# Fitting a minibinder to an aromatic site on a CENP-V/GFA domain

The site on this CENP-V/GFA domain-containing protein from Myxococcota posed a mixed chemical problem. Tryptophans, leucines and cysteines lay beside charged side chains and exposed loop backbone, so a binder had to cover nonpolar surface while leaving polar groups with partners. All structures and binding effects described here were computed, and none was measured.

Target sequence: MAQHADAPPADKKKHTGSCHCGKVRFEVLADLSGGGNRCNCTLCTKLNGTWVYTAPAEFTLLSDEDTCSTYAQPGRAAKRYFCKACGVHLFGRDHLEELGGDFVAVNLNCFDDLDPSTVTPHHWDGRHDNWEGGTRDTPWPIFTT

Starting minibinder, 63 residues: GEELEKLLKPMSNAEKDAFIKALGSGEAFKKALSMVSEKTKARLIRRAKIRLARSWFGEKEDQ

The predicted pose of the binder on its target:
């Protein structure tokens, strides 16, 4: 029985994305059927993005790299890109040796042709380093008793 | 590396070979998953989701 052997590839679709002022633009091939990722970590609480992951070959920045400022926490491979002009956090590049190296995270709120309410968010409890707890359909509380 | 070895430890040699050969793309990863038991597949997917989330969202260096 080939339950999964001949299943069609995940439904990846081409999306365009941009910041608010339009100076940063990208294209990405992404499968949104699995929903998006959110986290209650101290950085993510302030940035408020919803993230999907893709391979670097599936992401194309259409504007010059210098239209973005970047932020990387010390000791971490994740590098986050923001429009220099309007501040929107659009995407990032990261590295995870265990899963083949480089990947791109894209803020689906920046997709030009997407209603974000149609994509199910999955909430991680990174604030408490609680990765083994998995995700919930509602945010994990930040303050615990 | 060591992280991959830890992920592979509970797998059979055939499953390990398929997984290693498939690393490098989403389609190759999915093909490799079709070569392992459903229980092993679920465990690998869960581990992969956790590691991606920790890498992207995590604020602390590896513990």
């Amino acid at each position: 029985m080939a339950q999964h052997a001949d299943a069609p590839p995940a439904d990846k679709k081409k999306h365009t994305g941009s910041c608010h002022c339009g100076k940063v633009r990208f294209e990405v091939l992404a499968d949104l059927s699995g929903g998006g990722n959110r986290c209650n970590c101290t950085l993510c609480t302030k940035l408020n993005g919803t993230w999907v992951y893709t391979a670097p070959a599936e992401f194309t920045l259409l504007s010059d790299e210098d239209t973005c400022s970047t932020y990387a926490q010390p000791g971490r491979a994740a590098k986050r890109y923001f429009c220099k002009a309007c501040g929107v956090h659009l995407f990032g590049r990261d590295h995870l040796e265990e899963l083949g190296g480089d990947f791109v995270a894209v803020n689906l709120n920046c997709f030009d042709d997407l209603d974000p309410s149609t994509v199910t968010p999955h909430h991680w409890d990174g604030r408490h380093d609680n990765w083994e707890g998995g995700t919930r359909d509602t945010p994990w509380p930040i303050f615990t008793t | 590396g060591e992280e991959l070895e830890k992920l592979l430890k509970p797998m059979s040699n055939a499953e390990k070979d398929a997984f290693i050969k498939a690393l490098g793309s989403g389609e190759a990863f999915k093909k490799a998953l079709s070569m392992v038991s459903e229980k092993t597949k679920a465990r690998l997917i869960r581990r992969a989701k956790i590691r991606l989330a920790r890498s992207w969202f995590g604020e602390k260096e590896d513990q």

The binder engaged mainly through its fourth helix and the loop after it. Each mutant was built from the best design so far, called the reference, and compared with it.

## The rim of the site

The first mutant, p.Gly26Pro/p.Glu61Asp, was predicted to be tolerated. Binder position 26 had no lasting target contact with either residue, and the shorter acid at 61 still only grazed target Gly75 and Arg76. As with every merely tolerated mutant, the edits were not carried forward.

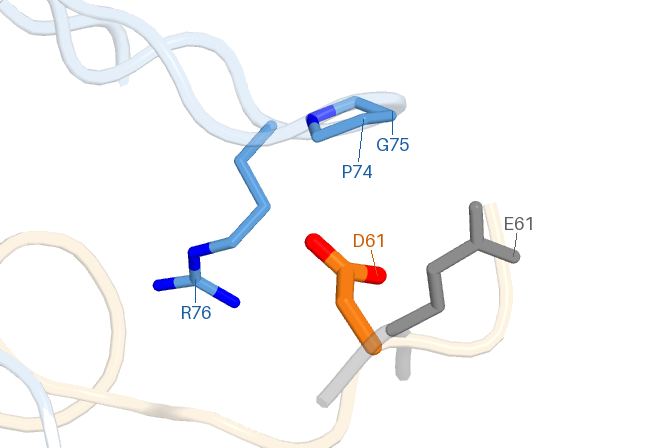
Binder edit p.Glu61Asp is shown with the old side chain in gray, the new one in orange, and target Pro74, Gly75 and Arg76 in blue. Dashes in these pictures mark polar contacts in a single prediction; some don't hold up in repeat predictions, and the text doesn't count them.

For p.Leu7Phe/p.Ile50Thr, the calculation found little change. Binder position 7 lay outside the interface. The smaller Thr50 still met target Trp124 and Trp131 but no longer reached Glu132, and binder Arg46 also lost its bonds to that glutamate. New contacts from binder Asp62 to target Arg76 and Ala77 may have compensated.

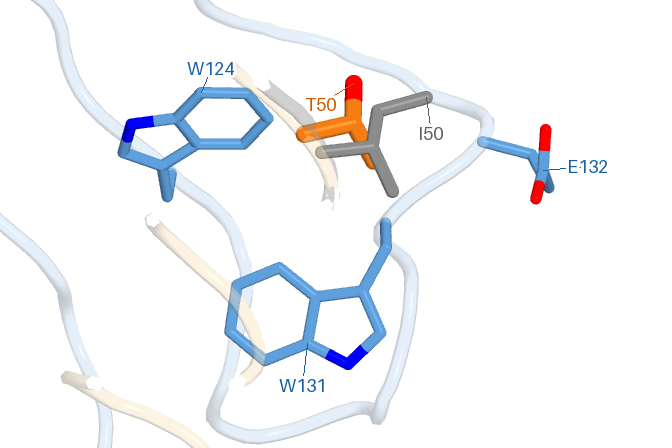
Binder edit p.Ile50Thr is shown with target Trp124, Trp131 and Glu132.

## The end of helix 4 and the adjoining loop

The mutant p.Gly26Pro/p.Ser55Arg/p.Glu59Asp was predicted to be advantageous and became the reference. Binder Ser55 had hydrogen-bonded to target Asp94. The longer, positive arginine formed a salt bridge there, bonded to the backbone of target His95 and reached Phe103. Binder Asp59 kept the hydrogen bonds to target Thr42 but lost the one to Leu43, while binder Pro26 made no stable contact. The gain could not be assigned to any single edit.

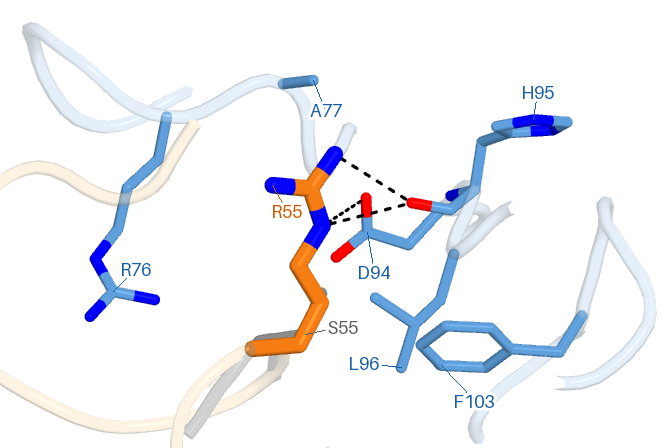
Binder edit p.Ser55Arg is shown with target Arg76, Asp94, His95, Leu96 and Phe103.

Next, p.Phe57Tyr/p.Gly58Ala/p.Glu61Gln was disfavored by the calculation. Binder Phe57 had occupied a pocket lined by target Cys39, Cys44, Trp51, Trp124 and Trp131. Tyrosine added a hydrogen bond to target Tyr53, binder Ala58 touched target Trp131, and binder residue 61 moved from target Gly75 to Arg76. However, binder Arg54 and Lys60 lost their backbone bonds to Arg76, suggesting that the added atoms displaced the loop.

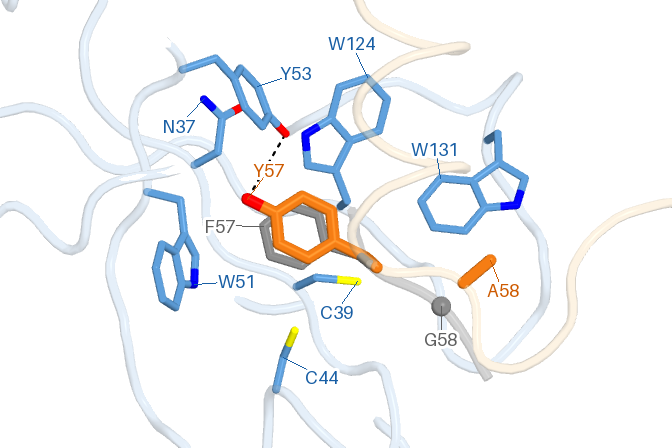
Binder edits p.Phe57Tyr/p.Gly58Ala are shown with target Cys39, Cys44, Trp51, Tyr53, Trp124 and Trp131.

The combination p.Glu27Arg/p.Arg51Gln/p.Ala53Met/p.Phe57Trp was predicted to be severely damaging. The binder could not be placed reliably, so no new contacts could be read. The edits removed the charge that had paired binder Arg51 with target Glu98 and enlarged both Ala53 and Phe57, binder residues that had faced target Trp124 and Trp131. Crowding was a plausible cause.

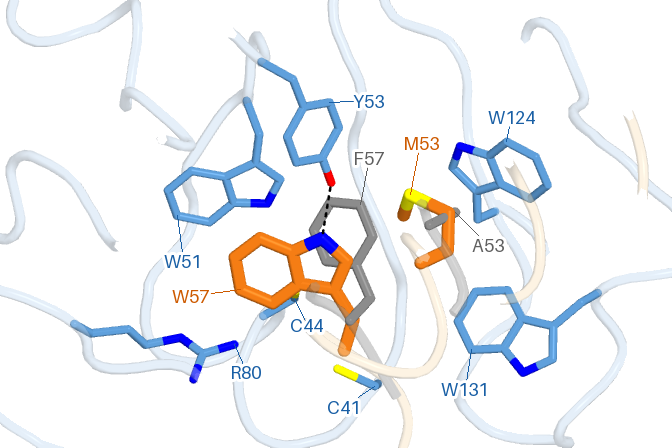
Binder edits p.Ala53Met/p.Phe57Trp are shown with target Cys44, Trp51, Tyr53, Trp124 and Trp131.

The mutant p.Glu27Tyr/p.Phe57Trp/p.Lys60Glu was strongly disfavored. Binder Trp57 reached target Cys41 and Tyr53, but the backbone bonds from binder Arg54 to target Arg76 and from binder Gly58 to target Gln73 disappeared. Binder Glu60 put a negative charge beside target Asp129, where lysine had offered a positive one, and binder Tyr27 hardly met the target. Ring bulk, charge repulsion or both could have been responsible.

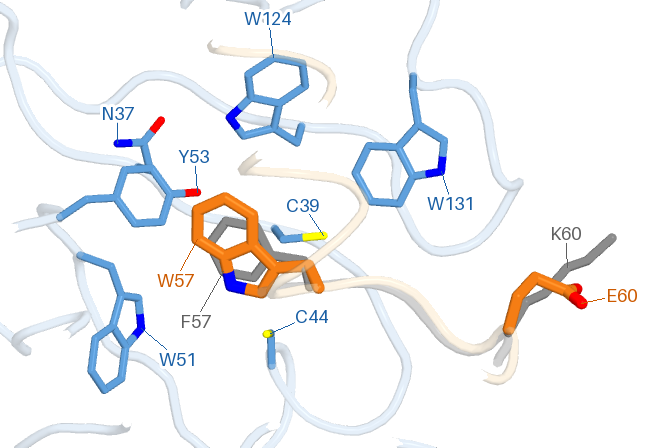
Binder edits p.Phe57Trp/p.Lys60Glu are shown with target Asn37, Cys39, Trp51, Tyr53, Trp124 and Trp131.

With p.Leu23Val/p.Ser25Gly/p.Ala53Asp, the predicted effect was very damaging. Binder Ala53 had rested its methyl group against target Trp124 and Trp131. Aspartate hydrogen-bonded to target Tyr53 and Trp124, but those bonds may not have repaid the cost of stripping water from a charge. Binder positions 23 and 25 also lost touch with target Gly100, and binder Arg46 let go of target Glu132.

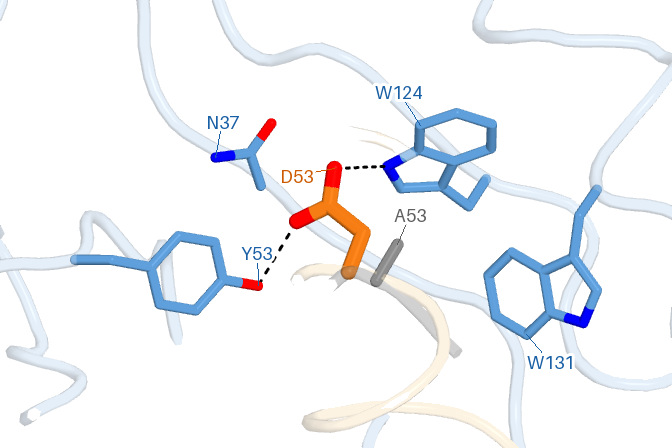
Binder edit p.Ala53Asp is shown with target Asn37, Tyr53, Trp124 and Trp131.

## The pocket beside target Arg80 and the flanking contacts

The edits p.Leu4Glu/p.Leu23Lys/p.Arg55Ser/p.Trp56Phe were predicted to be tolerated. Binder Phe56 occupied the same pocket as tryptophan, exchanging contact with target Tyr53 for Phe103. Binder Ser55 replaced the salt bridge to target Asp94 with a hydrogen bond, binder Lys23 met target Glu97 instead of Gly100, and binder Glu4 stayed clear. Arginine at 55 therefore appeared dispensable, at least in this combination.

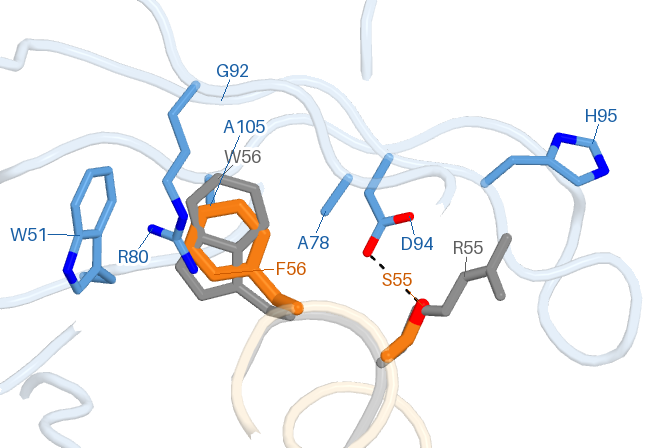
Binder edits p.Arg55Ser/p.Trp56Phe are shown with target Trp51, Arg80, Asp94 and His95.

In the binder's tail, p.Glu61Asp/p.Asp62Asn was neither favored nor disfavored. Residue 61 stayed against target Gly75. The neutral Asn62 kept its backbone bond to Gly75, leaned on target Arg76 and bonded to the backbone of target Ala77. Binder Gln63 also engaged this loop, but contacts with target Leu96 and Gln73 were lost elsewhere.

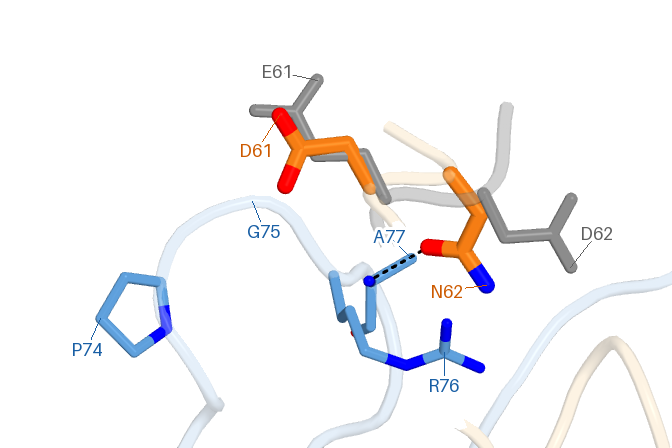
Binder edits p.Glu61Asp/p.Asp62Asn are shown with target Pro74, Gly75, Arg76 and Ala77.

The pair p.Lys30Gln/p.Trp56Phe was computed to be tolerated, although the binder shifted on the target. Binder position 30 remained outside the interface. Phe56 again lay among target Trp51, Ala78, Arg80, Gly92, Phe103 and Ala105, suggesting that this pocket did not require the larger indole ring.

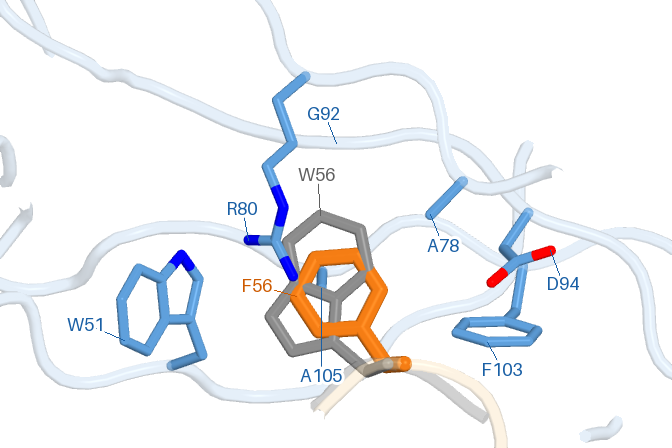
Binder edit p.Trp56Phe is shown with target Trp51, Ala78, Arg80, Phe103 and Ala105.

For p.Ala18Glu/p.Ala48Leu, the prediction was essentially neutral. Binder position 18 made no persistent contact before or after. Leucine offered more nonpolar surface at binder position 48, but it found only the partner that alanine already had, target Leu99.

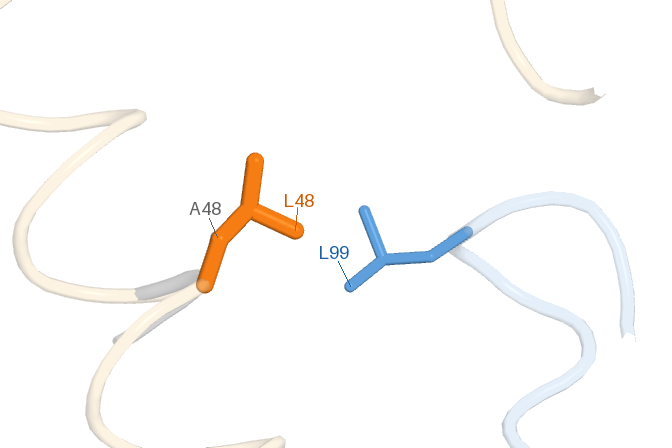
Binder edit p.Ala48Leu is shown with target Leu99.

The mutant p.Ala32Val/p.Trp56Phe/p.Glu61Asp/p.Asp62Asn was favored by the calculation and became the reference. Binder Phe56 again traded target Tyr53 for Phe103, and the tail added contacts with target Arg76 and Ala77. Binder Gly58 gained a backbone bond to Arg76, and binder Lys21 reached target Glu98. The pocket and tail edits had been merely tolerated in separate mutants, so the gain may have arisen from their combination or from binder Val32, which had no lasting target contact.

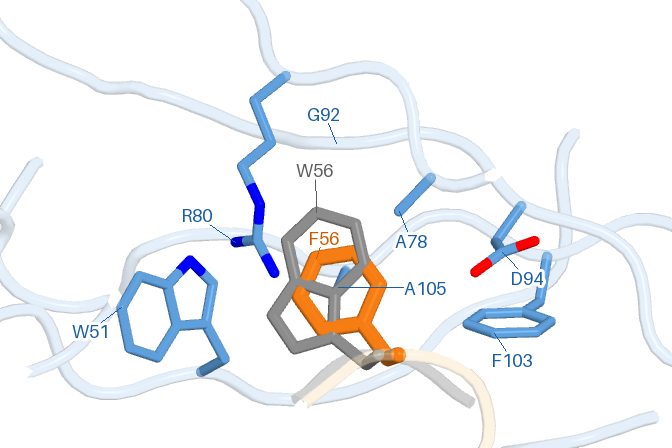
Binder edit p.Trp56Phe is shown with target Trp51, Arg80, Gly92, Asp94 and Phe103.

## The cysteine-rich wall

The set p.Arg46Val/p.Arg47Val/p.Phe57Asp was predicted to be highly damaging, and no dependable binding geometry emerged. In the reference, both binder arginines had formed salt bridges with target Glu132, while binder Phe57 had filled the pocket of cysteines and tryptophans. Removing those positive charges and offering a carboxylate to a largely nonpolar pocket could each have contributed.

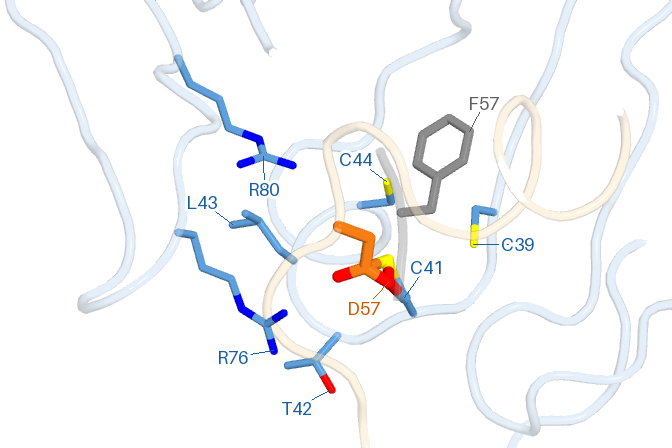
Binder edit p.Phe57Asp is shown with target Cys39, Cys41, Cys44, Arg76 and Arg80.

The pair p.Ile45Phe/p.Asp59Glu was heavily disfavored by the calculation. Binder Glu59 kept its contacts with target Cys41 and Thr42 and regained the bond to the Leu43 backbone. Meanwhile, binder Phe57 lost its backbone bond to target Arg76, and binder Asp61 and Asn62 lost contacts with target Gly75. The longer acid may have pulled the loop out of position, although binder Phe45, with no stable target contact, could have disturbed the binder's own fold.

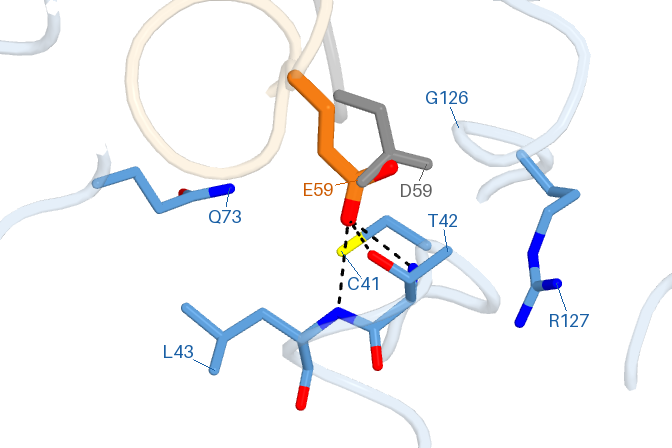
Binder edit p.Asp59Glu is shown with target Cys41, Thr42 and Leu43.

## The contact face of helix 4

The mutant p.Lys16Leu/p.Ala48Leu was predicted to be advantageous, and both edits passed into the reference. Binder Leu48 still met target Leu99, and binder Leu16 stayed off the target. Contacts appeared between binder Ile50 and target Glu132 and between binder Arg51 and target Leu96. Since Leu48 had brought no gain in an earlier mutant, the contacts did not fully explain this result.

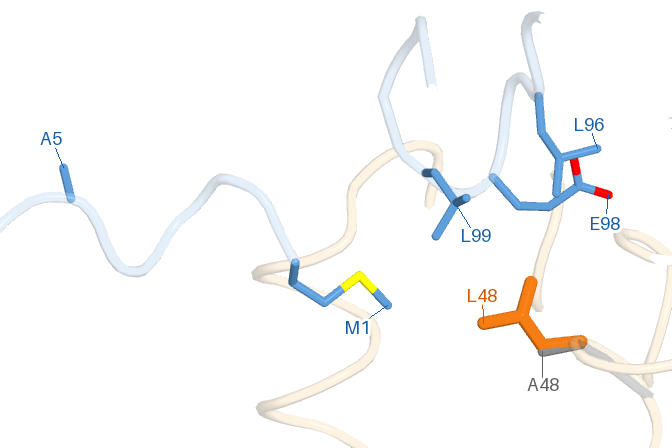
Binder edit p.Ala48Leu is shown with target Leu96, Glu98 and Leu99.

With p.Ala53Tyr/p.Phe56Tyr/p.Asp61Thr, the computed effect was damaging. The tyrosine at binder position 53 hydrogen-bonded to target Asn37 but lost Trp131, and the one at 56 bonded to target Arg80 but lost Trp51. Binder Thr61 stayed beside target Gly75, while binder Arg51 and Leu52 left target Leu96. The new polar bonds apparently did not make up for poorer nonpolar packing.

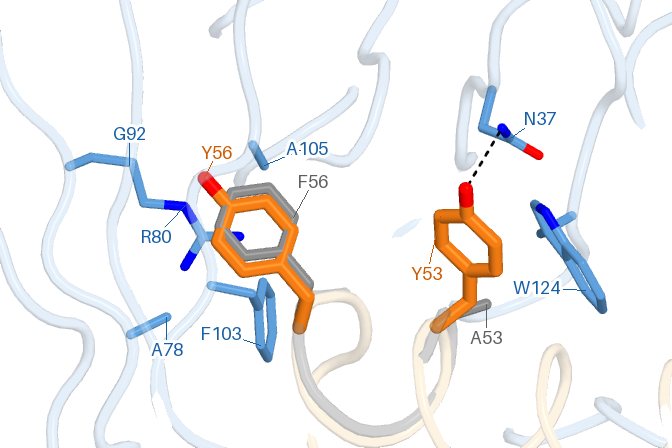
Binder edits p.Ala53Tyr/p.Phe56Tyr are shown with target Asn37, Arg80, Phe103 and Trp124.

The edits p.Arg46Glu/p.Ala53Val were disfavored by the calculation. Reversing the charge at binder position 46 removed its salt bridge and hydrogen bond to target Glu132. Binder Val53 added contact with target Tyr53, but binder Ile50 lost target Trp131 and Glu132. The branched valine may have nudged the helix, though its effect could not be separated from the charge reversal.

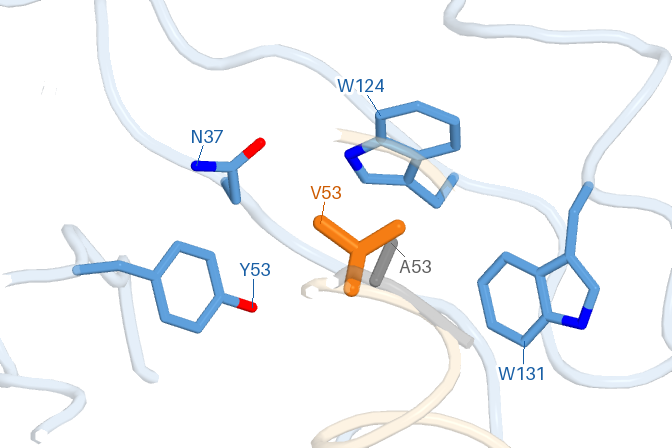
Binder edit p.Ala53Val is shown with target Asn37, Tyr53, Trp124 and Trp131.

## The whole interface

The best design was the reference established by p.Lys16Leu/p.Ala48Leu, and the calculation favored it strongly over the start. In full, it carried p.Lys16Leu/p.Gly26Pro/p.Ala32Val/p.Ala48Leu/p.Ser55Arg/p.Trp56Phe/p.Glu59Asp/p.Glu61Asp/p.Asp62Asn, and its interface was predicted with confidence.

Final sequence: GEELEKLLKPMSNAELDAFIKALGSPEAFKKVLSMVSEKTKARLIRRLKIRLARRFFGDKDNQ

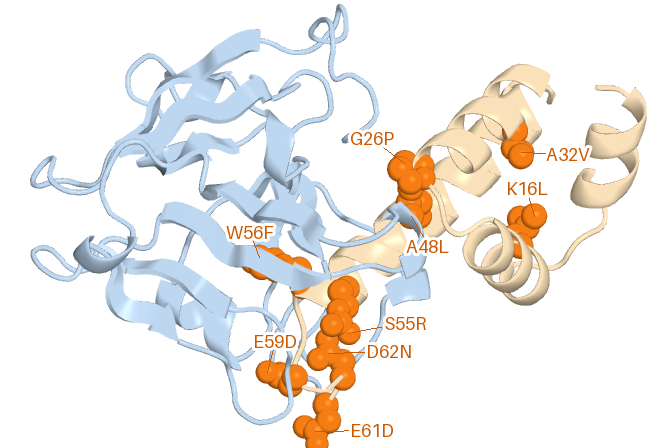
The final complex is shown with the target in pale blue, the binder in pale orange, and side chains that differ from the start as orange spheres.

The predictions favored a binder anchored by adjacent aromatic residues, with phenylalanine or tryptophan at 56 and phenylalanine at 57. They also favored a small alanine at 53 against target Trp124 and Trp131. Binder Leu48, Ile50 and Leu52 extended this nonpolar face, although threonine was tolerated at 50 and Leu52 was never varied.

Around that core, the favored design paired binder Arg46 and Arg47 with target Glu132, binder Arg51 with target Glu98, and binder Arg55 with target Asp94, where serine could also serve. Binder Asp59 supplied a short acid for target Thr42, while the backbone around binder Gly58 and the tail bonded to the target loop from Gln73 to Ala77.

The calculation disfavored every mutant that replaced binder Ala53 or Phe57, though each also carried other edits. The predictions therefore argued against added bulk or charge at those positions, and against gaining side-chain contacts at the expense of the backbone bonds to target Arg76.